The binder covers a two-part surface on a Staphylococcus AP2 domain-containing protein: one face of a helix bearing both nonpolar and charged side chains, and a neighbouring patch of strands and loops rich in lysine and arginine. All structures and binding changes here are computed from modelled interfaces, not measured.

Target sequence: MTWKSKDLTKKQFGNLIIIGDTGKRNSNGNKIYLARDIESGELVEGVSRHFINGERTGYRGSQKHKFVSGEIIRKVRLSLDEKQEIQRTIKAKITSYKKSKGYYYDKSRKKWTSSIMIGRKKKHLGRYETEQQAIEARQKAVDEQIKILEKQLEEL

Starting minibinder, 91 residues: SSGYRRKLFDMFVDIFGEDDREQIEALLSNEKIFKELMKILEPDDIKTPDELYIFLKYLEINNPHMLDVVLEKINDFLDMLADPEFYAQFQ

Folding the sequences together gives this model.
């Protein structure tokens, strides 16, 4: 059954997000998936039919469905090569800085605003009379951040 | 549920600041604007703000470095929404 081999990982059904294939099969030979309730963090197992048909959603009142121990939860959290993942993320940040705009016209203040994302916080770089001034402020901050990120890549 | 949408709104205001509140409201309340962001993020099967919140919380727990990348993309989009020419496309 061709759709049966289709990966449901990362798909969400109601309040449940599919984490992955458990490697187990039910008595009918169907794959058993593991899902996480995004609100409670509880884990639920089921075959694809249960999720697709809405039989398992996580939204049914105060009900929680717990099928999996905490040890399995820890094992399902992906253990990627940490160094390779950090490198990929740093390179993606550099690329994002090079592609992103980071300046815009603030219509309420009638000025050009410049900003940059650092450490999951938006840092305001200033408000300017002209677009070019905002671009230059952005570019200076981007260049500084790229130098820091390139140094981090070298030190891995 | 509407509860996740409010949590996402609060998260974005905390991350992107009060100056972006108007753009954040537009992103989370206008389906056309939200769909445009999803084209940029290219996530599997995310169609609603509730699902986006879930995805971001998943990343926070399981891939915090990728969360940083995604937040940068969202920030770029919020900055685009502040451009009157871009914003007008959704009015």
């Amino acid at each position: 059954m061709t759709w049966k081999s289709k990966d449901l990982t990362k798909k969400q059904f109601g309040n449940l997000i599919i984490i992955g294939d458990t490697g187990k099969r039910n008595s009918n030979g169907n794959k058993i998936y593991l899902a996480r309730d995004i609100e409670s963090g509880e884990l639920v197992e089921g075959v694809s039919r249960h999720f697709i048909n809405g039989e398992r959603t996580g939204y049914r009142g105060s009900q929680k469905h717990k099928f999996v121990s905490g040890e399995i939860i820890r094992k399902v959290r992906l253990s990627l090569d940490e160094k390779q993942e950090i490198q990929r993320t740093i390179k993606a940040k550099i690329t994002s800085y090079k592609k992103s705009k980071g300046y815009y016209y603030d219509k309420s203040r009638k000025k050009w605003t410049s900003s940059i994302m650092i450490g999951r916080k938006k840092k305001h770089l200033g408000r300017y009379e002209t677009e070019q001034q905002a671009i230059e402020a952005r570019q200076k901050a981007v260049d500084e951040q790229i130098k820091i990120l390139e140094k981090q890549l070298e030190e891995l | 549920s509407s509860g996740y949408r409010r949590k996402l709104f609060d998260m974005f205001v905390d991350i992107f600041g009060e100056d972006d509140r108007e753009q954040i409201e537009a992103l989370l309340s206008n389906e056309k604007i939200f769909k445009e962001l999803m084209k940029i993020l290219e996530p599997d099967d995310i169609k609603t703000p509730d699902e986006l919140y879930i995805f971001l919380k998943y990343l926070e727990i399981n891939n915090p470095h990728m969360l940083d990348v995604v937040l940068e993309k969202i920030n770029d989009f919020l900055d685009m929404l502040a451009d009157p020419e871009f914003y007008a496309q959704f009015q």

At the outset, binder helix 5 lies along target Ile86, Thr89, Ala92, Lys93 and Tyr97. Binder Phe16, in helix 1, rests on target Met117, while binder Asp14, Asp19 and Asp20 form salt bridges with target Lys121, Arg127 and Lys122, respectively. Each candidate is built from and compared with the working design, the best sequence so far.

The first candidate changes aspartate 14 to tyrosine and asparagine 75 to tyrosine. For this variant, the predicted affinity holds steady. Tyr14 leans on target Lys121 without the former salt bridge. Tyr75, in helix 5, trades a hydrogen bond to target Lys122 for bonds to target Ser115 and Arg138. The binder sits differently, and gains may offset losses. Neither mutation is kept.

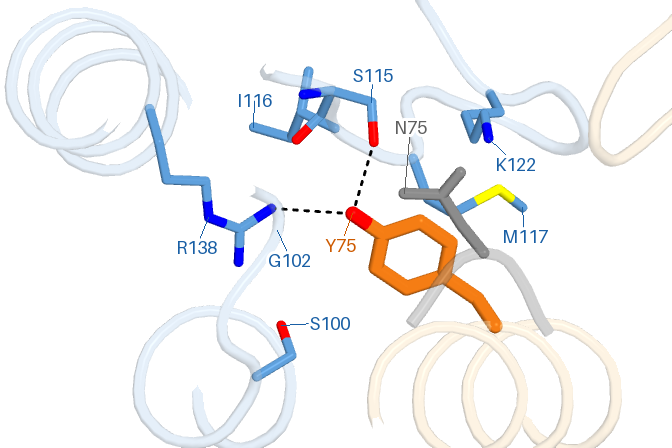
Asparagine 75 to tyrosine, with the old side chain gray, the new one orange, and target residues including Ser115, Lys122 and Arg138 blue. The close-ups each come from a single predicted structure, whose polar contacts are dashed; the description keeps to bonds found in a majority of the models.

Changing asparagine 62 to tyrosine and leucine 67 to tyrosine is expected to leave affinity about intact. Position 62, in helix 4, makes no lasting contact either way. Tyr67, in helix 5, lies against target Arg120 as leucine does, so a ring seems an adequate substitute, although binder Pro64 loses its backbone hydrogen bond to that arginine. The working design stays.

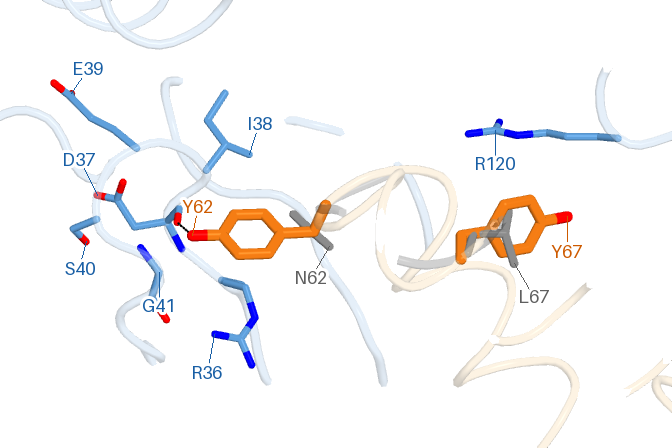
Asparagine 62 and leucine 67 to tyrosine, with the old binder overlaid on the new pose, by target Arg36 through Gly41 and Arg120.

Mutating asparagine 62 to valine and histidine 65 to tyrosine makes predicted binding stronger. Val62 gains a nonpolar contact with target Ile19. Tyr65, in helix 5, keeps histidine's partners, target Ile86 and Thr89, and its larger ring may cover them better. Either mutation could be responsible, and both enter the working design.

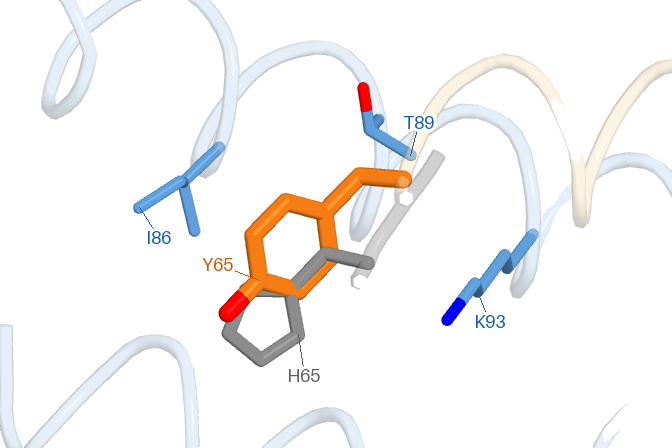
Histidine 65 to tyrosine, with target Ile86, Thr89 and Lys93.

Summary for aspartate 14 to phenylalanine with phenylalanine 16 to leucine: a large predicted setback. No reliable bound arrangement emerges, so the new contacts are unknown. The mutations remove the charge that pairs with target Lys121 and the ring that rests on target Met117. Since an aromatic residue at position 14 is tolerated in the first candidate, losing Phe16 is the likelier cause. Both are dropped.

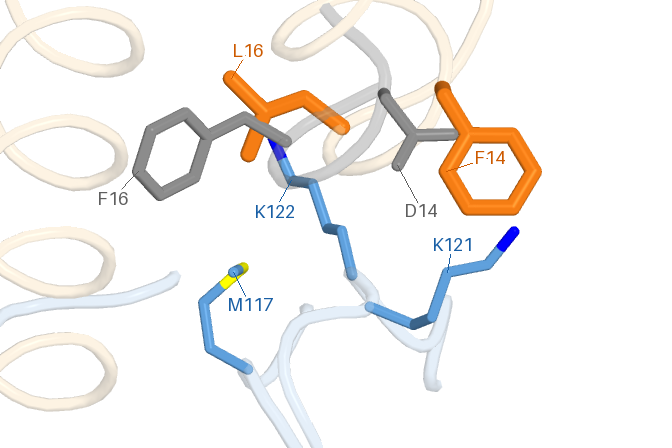
Phenylalanine 16 to leucine and aspartate 14 to phenylalanine, with target Met117, Lys121 and Lys122.

If aspartate 14 to serine and aspartate 20 to threonine are engineered into the binder, the target is predicted to find it a looser partner. Ser14 still hydrogen-bonds to target Lys121, but Thr20, in helix 2, only grazes target Lys122. Both salt bridges disappear, as does the one from binder Asp19 to target Arg127. Less negative charge against this basic patch plausibly explains the decline, and the aspartates stay.

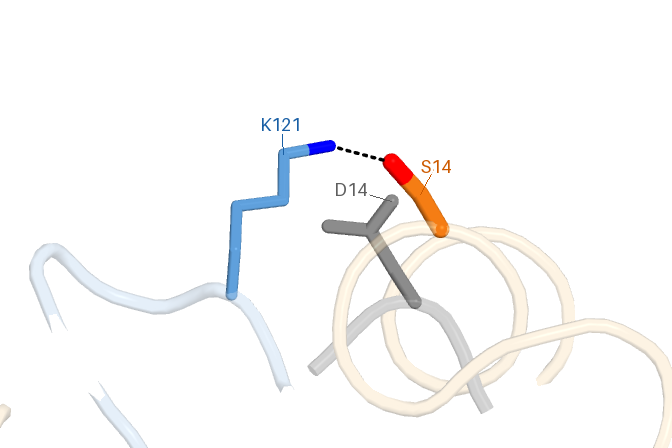
Aspartate 14 to serine, with target Lys121.

From what the model says, leucine 67 to lysine with leucine 71 to glutamine likely diminishes binding sharply. In the working design, both helix 5 leucines press against target Arg120; the variant cannot be placed with confidence. Polar replacements probably give up nonpolar cover of the arginine's side chain, and lysine may also repel it. The leucines remain.

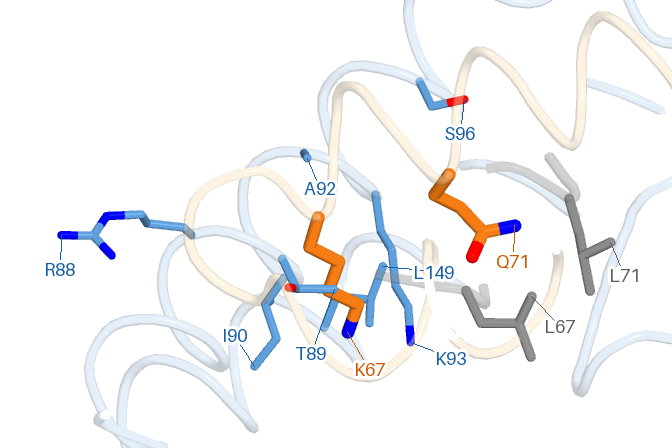
Leucine 71 to glutamine and leucine 67 to lysine, overlaid on the earlier pose, with target Thr89, Ala92 and Lys93.

For the variant with phenylalanine 16 to glutamate and isoleucine 54 to leucine, computed affinity declines steeply. The model finds no dependable complex. Ile54, in helix 4, only brushes target Gln12 and Ile17 beforehand, and leucine is a mild substitution. Suspicion therefore falls on putting a charge where Phe16 meets the nonpolar target Met117. The candidate is set aside.

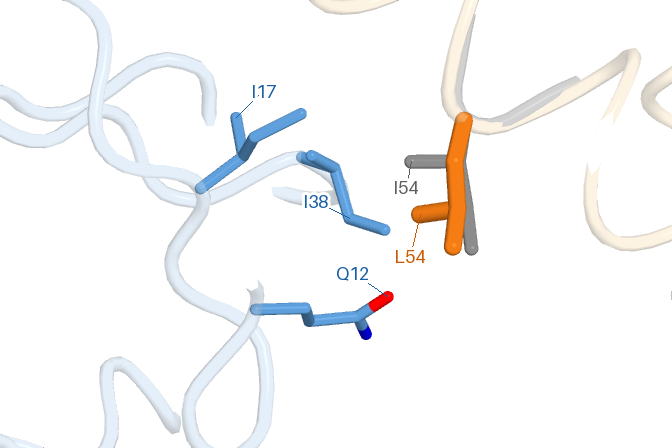
Isoleucine 54 to leucine, overlaid on the earlier pose, with target Gln12, Ile17 and Ile38.

Changing isoleucine 15 to glutamate and tyrosine 65 back to histidine is expected to lower affinity greatly. The binder's placement becomes uncertain. Histidine already serves against target Ile86 and Thr89 in the starting design, which points toward Glu15. However, Ile15 bonds to target Lys122 backbone to backbone, so its contacts do not explain the loss; its side chain may help position helix 1. Neither mutation is retained.

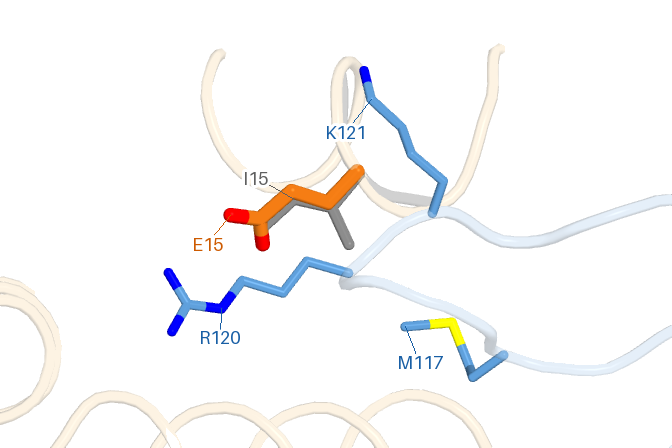
Isoleucine 15 to glutamate, overlaid on the earlier pose, with target Met117, Arg120 and Lys121.

Mutating phenylalanine 16 to histidine and tyrosine 65 to tryptophan makes modelled binding much weaker. Again there is no trustworthy arrangement to inspect. Histidine is smaller and more polar than phenylalanine and may suit target Met117 poorly, while tryptophan may crowd target Ile86 and Thr89. The effects cannot be separated, and the working design stands.

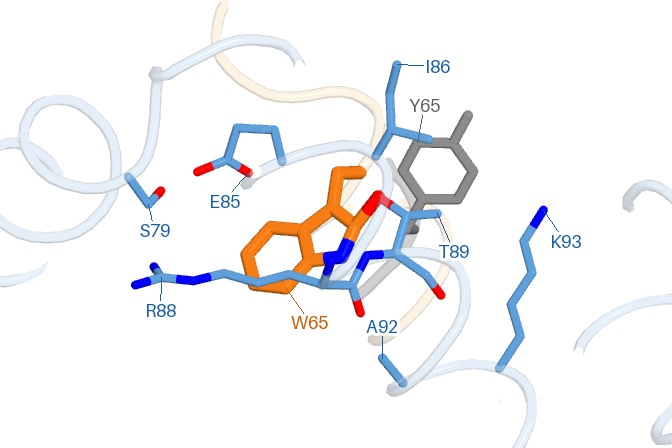
Tyrosine 65 to tryptophan, with target residues including Glu85, Ile86 and Thr89.

Summary for isoleucine 54 to glutamine with isoleucine 61 to glutamate: a neutral change in predicted binding. Ile61's packing against target Ile19 and Arg36 is lost, and neither new side chain finds a stable partner. These helix 4 contacts appear to contribute little at this stage. The mutations are not carried forward.

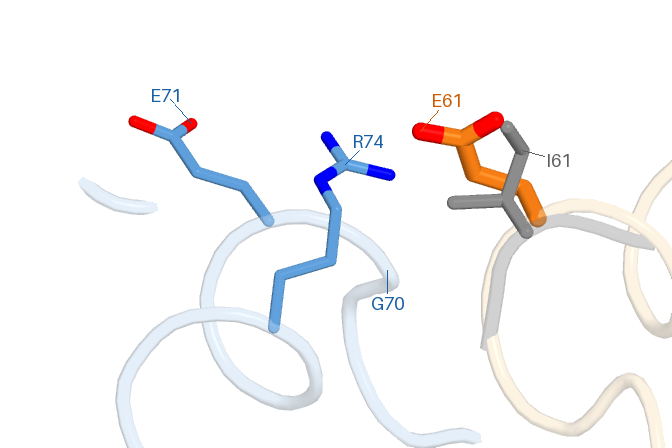
Isoleucine 61 to glutamate, with the old binder overlaid on the new pose, by target Gly70, Glu71 and Arg74.

With isoleucine 61 to valine and aspartate 76 to glutamate, the target is expected to find the binder an essentially unchanged partner. Position 61 moves from target Ile19 and Arg36 to target Phe13, suggesting that helix 4 has no strongly preferred seat. Glu76, in helix 5, preserves both the charge and the contact with target Ser100. The working design is unaltered.

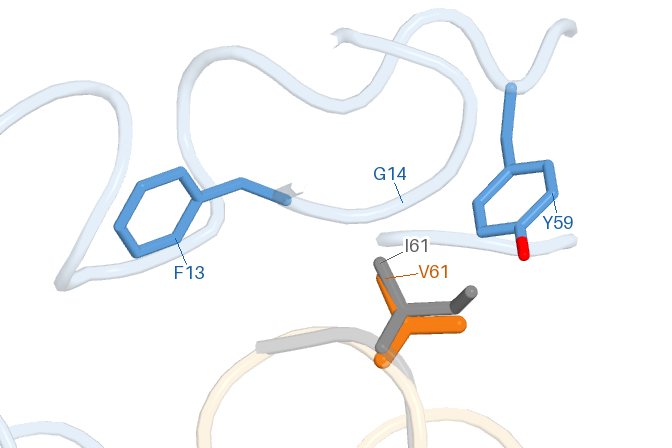
Isoleucine 61 to valine, with the old binder overlaid on the new pose, by target Phe13, Gly14 and Tyr59.

According to the model, valine 62 back to asparagine with alanine 82 to lysine likely enhances binding. Asn62 gives up target Ile19 and scarcely reaches target Glu71. Lys82, in helix 5, keeps alanine's packing against target Tyr104 and adds a hydrogen bond to it. That bond may outweigh the nearby positive charge of target Lys122, though the lysine is not tested alone. Both mutations join the working design.

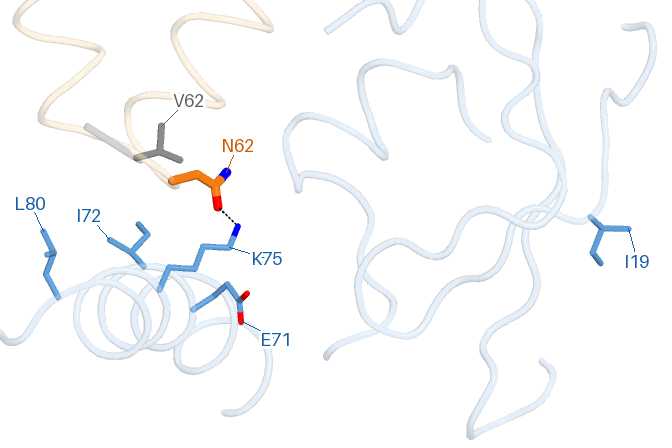
Valine 62 to asparagine, with target residues including Ile19, Glu71 and Ile72.

For the variant with phenylalanine 16 to aspartate and aspartate 45 to methionine, predicted affinity falls heavily. No convincing complex results. Binder Asp45 sits in a loop with no regular target partner, so replacing the ring on target Met117 with a short acid is the more plausible cause. Both mutations are discarded.

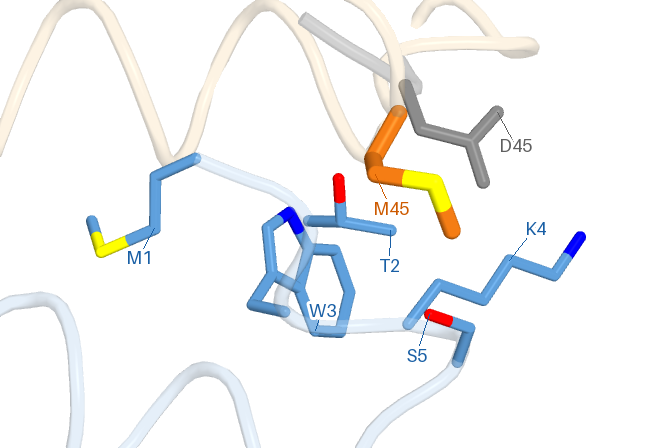
Aspartate 45 to methionine, overlaid on the earlier pose, with target Met1 through Ser5.

Changing tyrosine 4 to glutamate and isoleucine 61 to phenylalanine is expected to leave affinity much as it is. In the current working design, neither Tyr4 in helix 1 nor Ile61 holds a persistent target contact, and their replacements gain none. That probably explains why such large chemical changes matter so little. Neither is adopted.

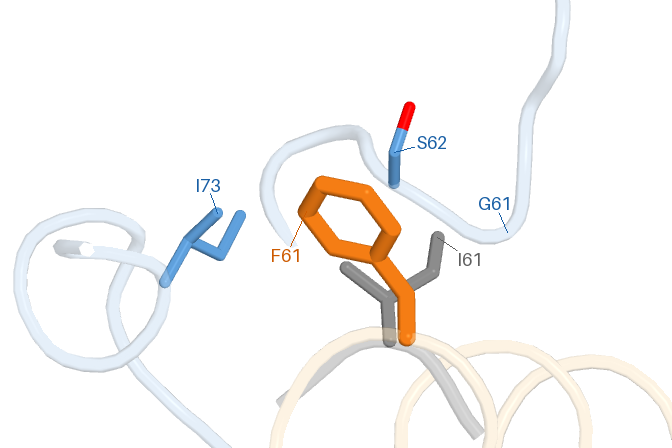
Isoleucine 61 to phenylalanine, with the old binder overlaid on the new pose, by target Gly61, Ser62 and Ile73.

Mutating asparagine 62 to valine and glutamate 72 to methionine makes predicted binding much stronger. Position 72, in helix 5, leaves target Ser100 and Met117 to lie against target Lys93 and Tyr97, whose hydrocarbon stem and ring plausibly suit a flexible, nonpolar methionine. Val62 exchanges a faint contact with target Glu71 for packing against target Thr22. As the binder shifts, its Tyr58 meets target Ile19 and its Asn63 regains a hydrogen bond to target Glu85. The gain belongs to the pair, and both are kept.

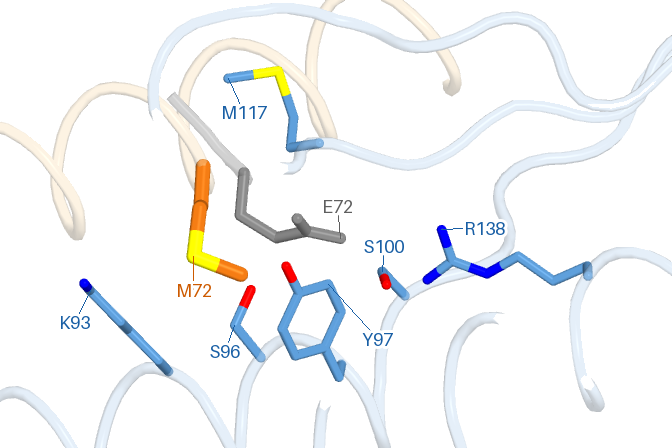
Glutamate 72 to methionine, with target residues including Lys93, Tyr97, Ser100 and Met117.

Summary for aspartate 20 to arginine with leucine 67 to isoleucine: a major setback in computed binding. Arg20 hydrogen-bonds to target Tyr104, but puts a positive charge beside target Lys122 in place of a salt bridge. Binder Asp19 also parts from target Arg127, and Ile67 fails to keep leucine's contact with target Arg120. Repulsion and lost packing may both contribute. The working design stays.

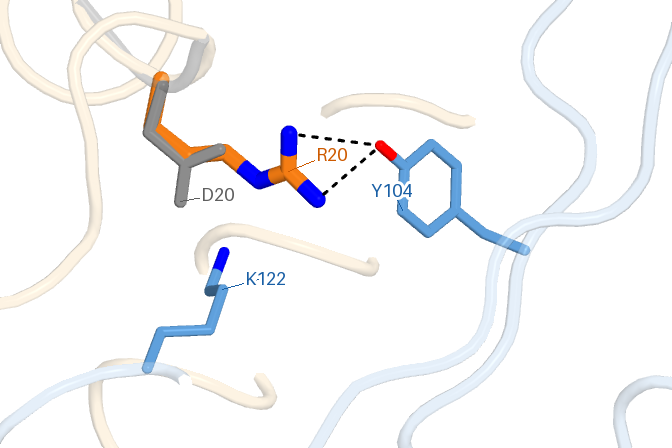
Aspartate 20 to arginine, with the old binder overlaid on the new pose, by target Tyr104 and Lys122.

If tyrosine 4 to isoleucine and aspartate 14 to proline are introduced, the binder is predicted to remain about as tight a partner. Tyr4 by now touches target Arg36 and Gly41, which Ile4 does not, and Pro14 forfeits the salt bridge and hydrogen bond to target Lys121. New contacts elsewhere, including binder Phe55 against target Ile72, may compensate. Neither mutation goes forward.

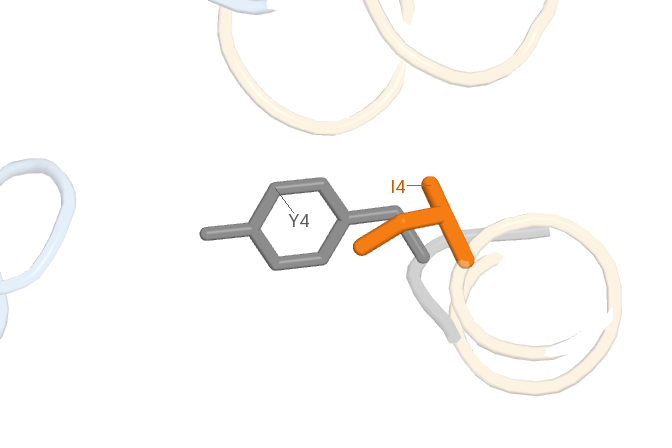
Tyrosine 4 to isoleucine, with the old binder overlaid on the new pose and no target residue near enough to draw.

The model suggests that isoleucine 54 to aspartate with valine 69 to isoleucine likely has little effect on binding. Position 54 swaps its current packing against target Ile19 and Arg36 for a salt bridge with that arginine. Ile69, in helix 5, keeps target Thr89 and Ala92 and also reaches target Lys93, while binder Asp76 loses its packing against target Ser100. The exchanges seem to balance, and neither mutation is kept.

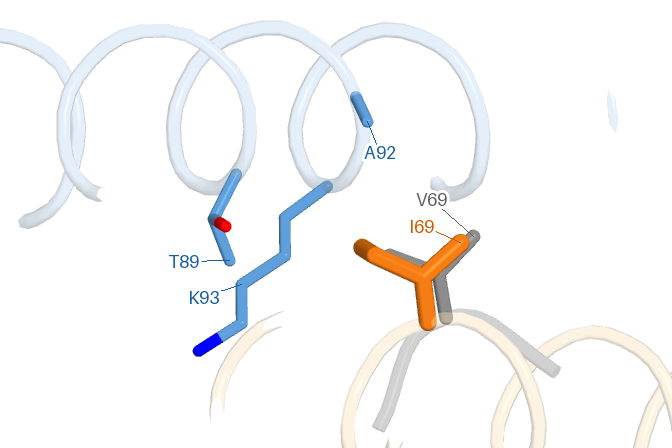
Valine 69 to isoleucine, with target Thr89, Ala92 and Lys93.

The best design overall comes from the candidate pairing asparagine 62 to valine with glutamate 72 to methionine. It differs from the start by Val62, Tyr65, Met72 and Lys82, and is predicted to bind far better, with a confidently modelled interface.

Final sequence: SSGYRRKLFDMFVDIFGEDDREQIEALLSNEKIFKELMKILEPDDIKTPDELYIFLKYLEIVNPYMLDVVLMKINDFLDMLKDPEFYAQFQ

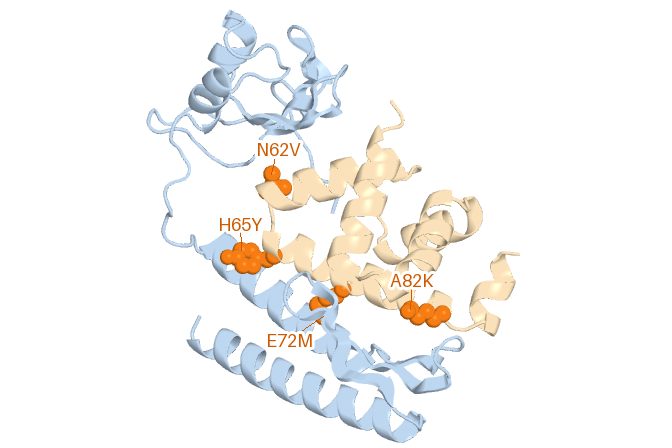
The whole final complex, with the target pale blue, the binder pale orange, and side chains that differ from the start as orange spheres.

Along the target's helix, the predictions favor aromatic and nonpolar side chains from binder helix 5: Tyr65 on target Ile86 and Thr89, valine or isoleucine at 69 on target Thr89 and Ala92, and Met72 on target Lys93 and Tyr97. Farther along, they favor binder Lys82 hydrogen-bonding to target Tyr104. Each improvement also includes a change at binder position 62, in one direction or the other, so individual credit remains an inference.

At the basic patch, the predictions favor keeping binder Phe16 on target Met117, Ile15 beside it, and the acidic Asp19 and Asp20 facing target Arg127 and Lys122. Target Arg120 appears to want nonpolar cover from binder Leu71 and from leucine or tyrosine at 67. Binder positions 4, 14, 54 and 61 accept varied side chains. The changes to avoid, all judged from paired mutations, are replacing Phe16, charging position 15, removing or reversing the charge at 20, and putting charged or strongly polar side chains at 67 and 71.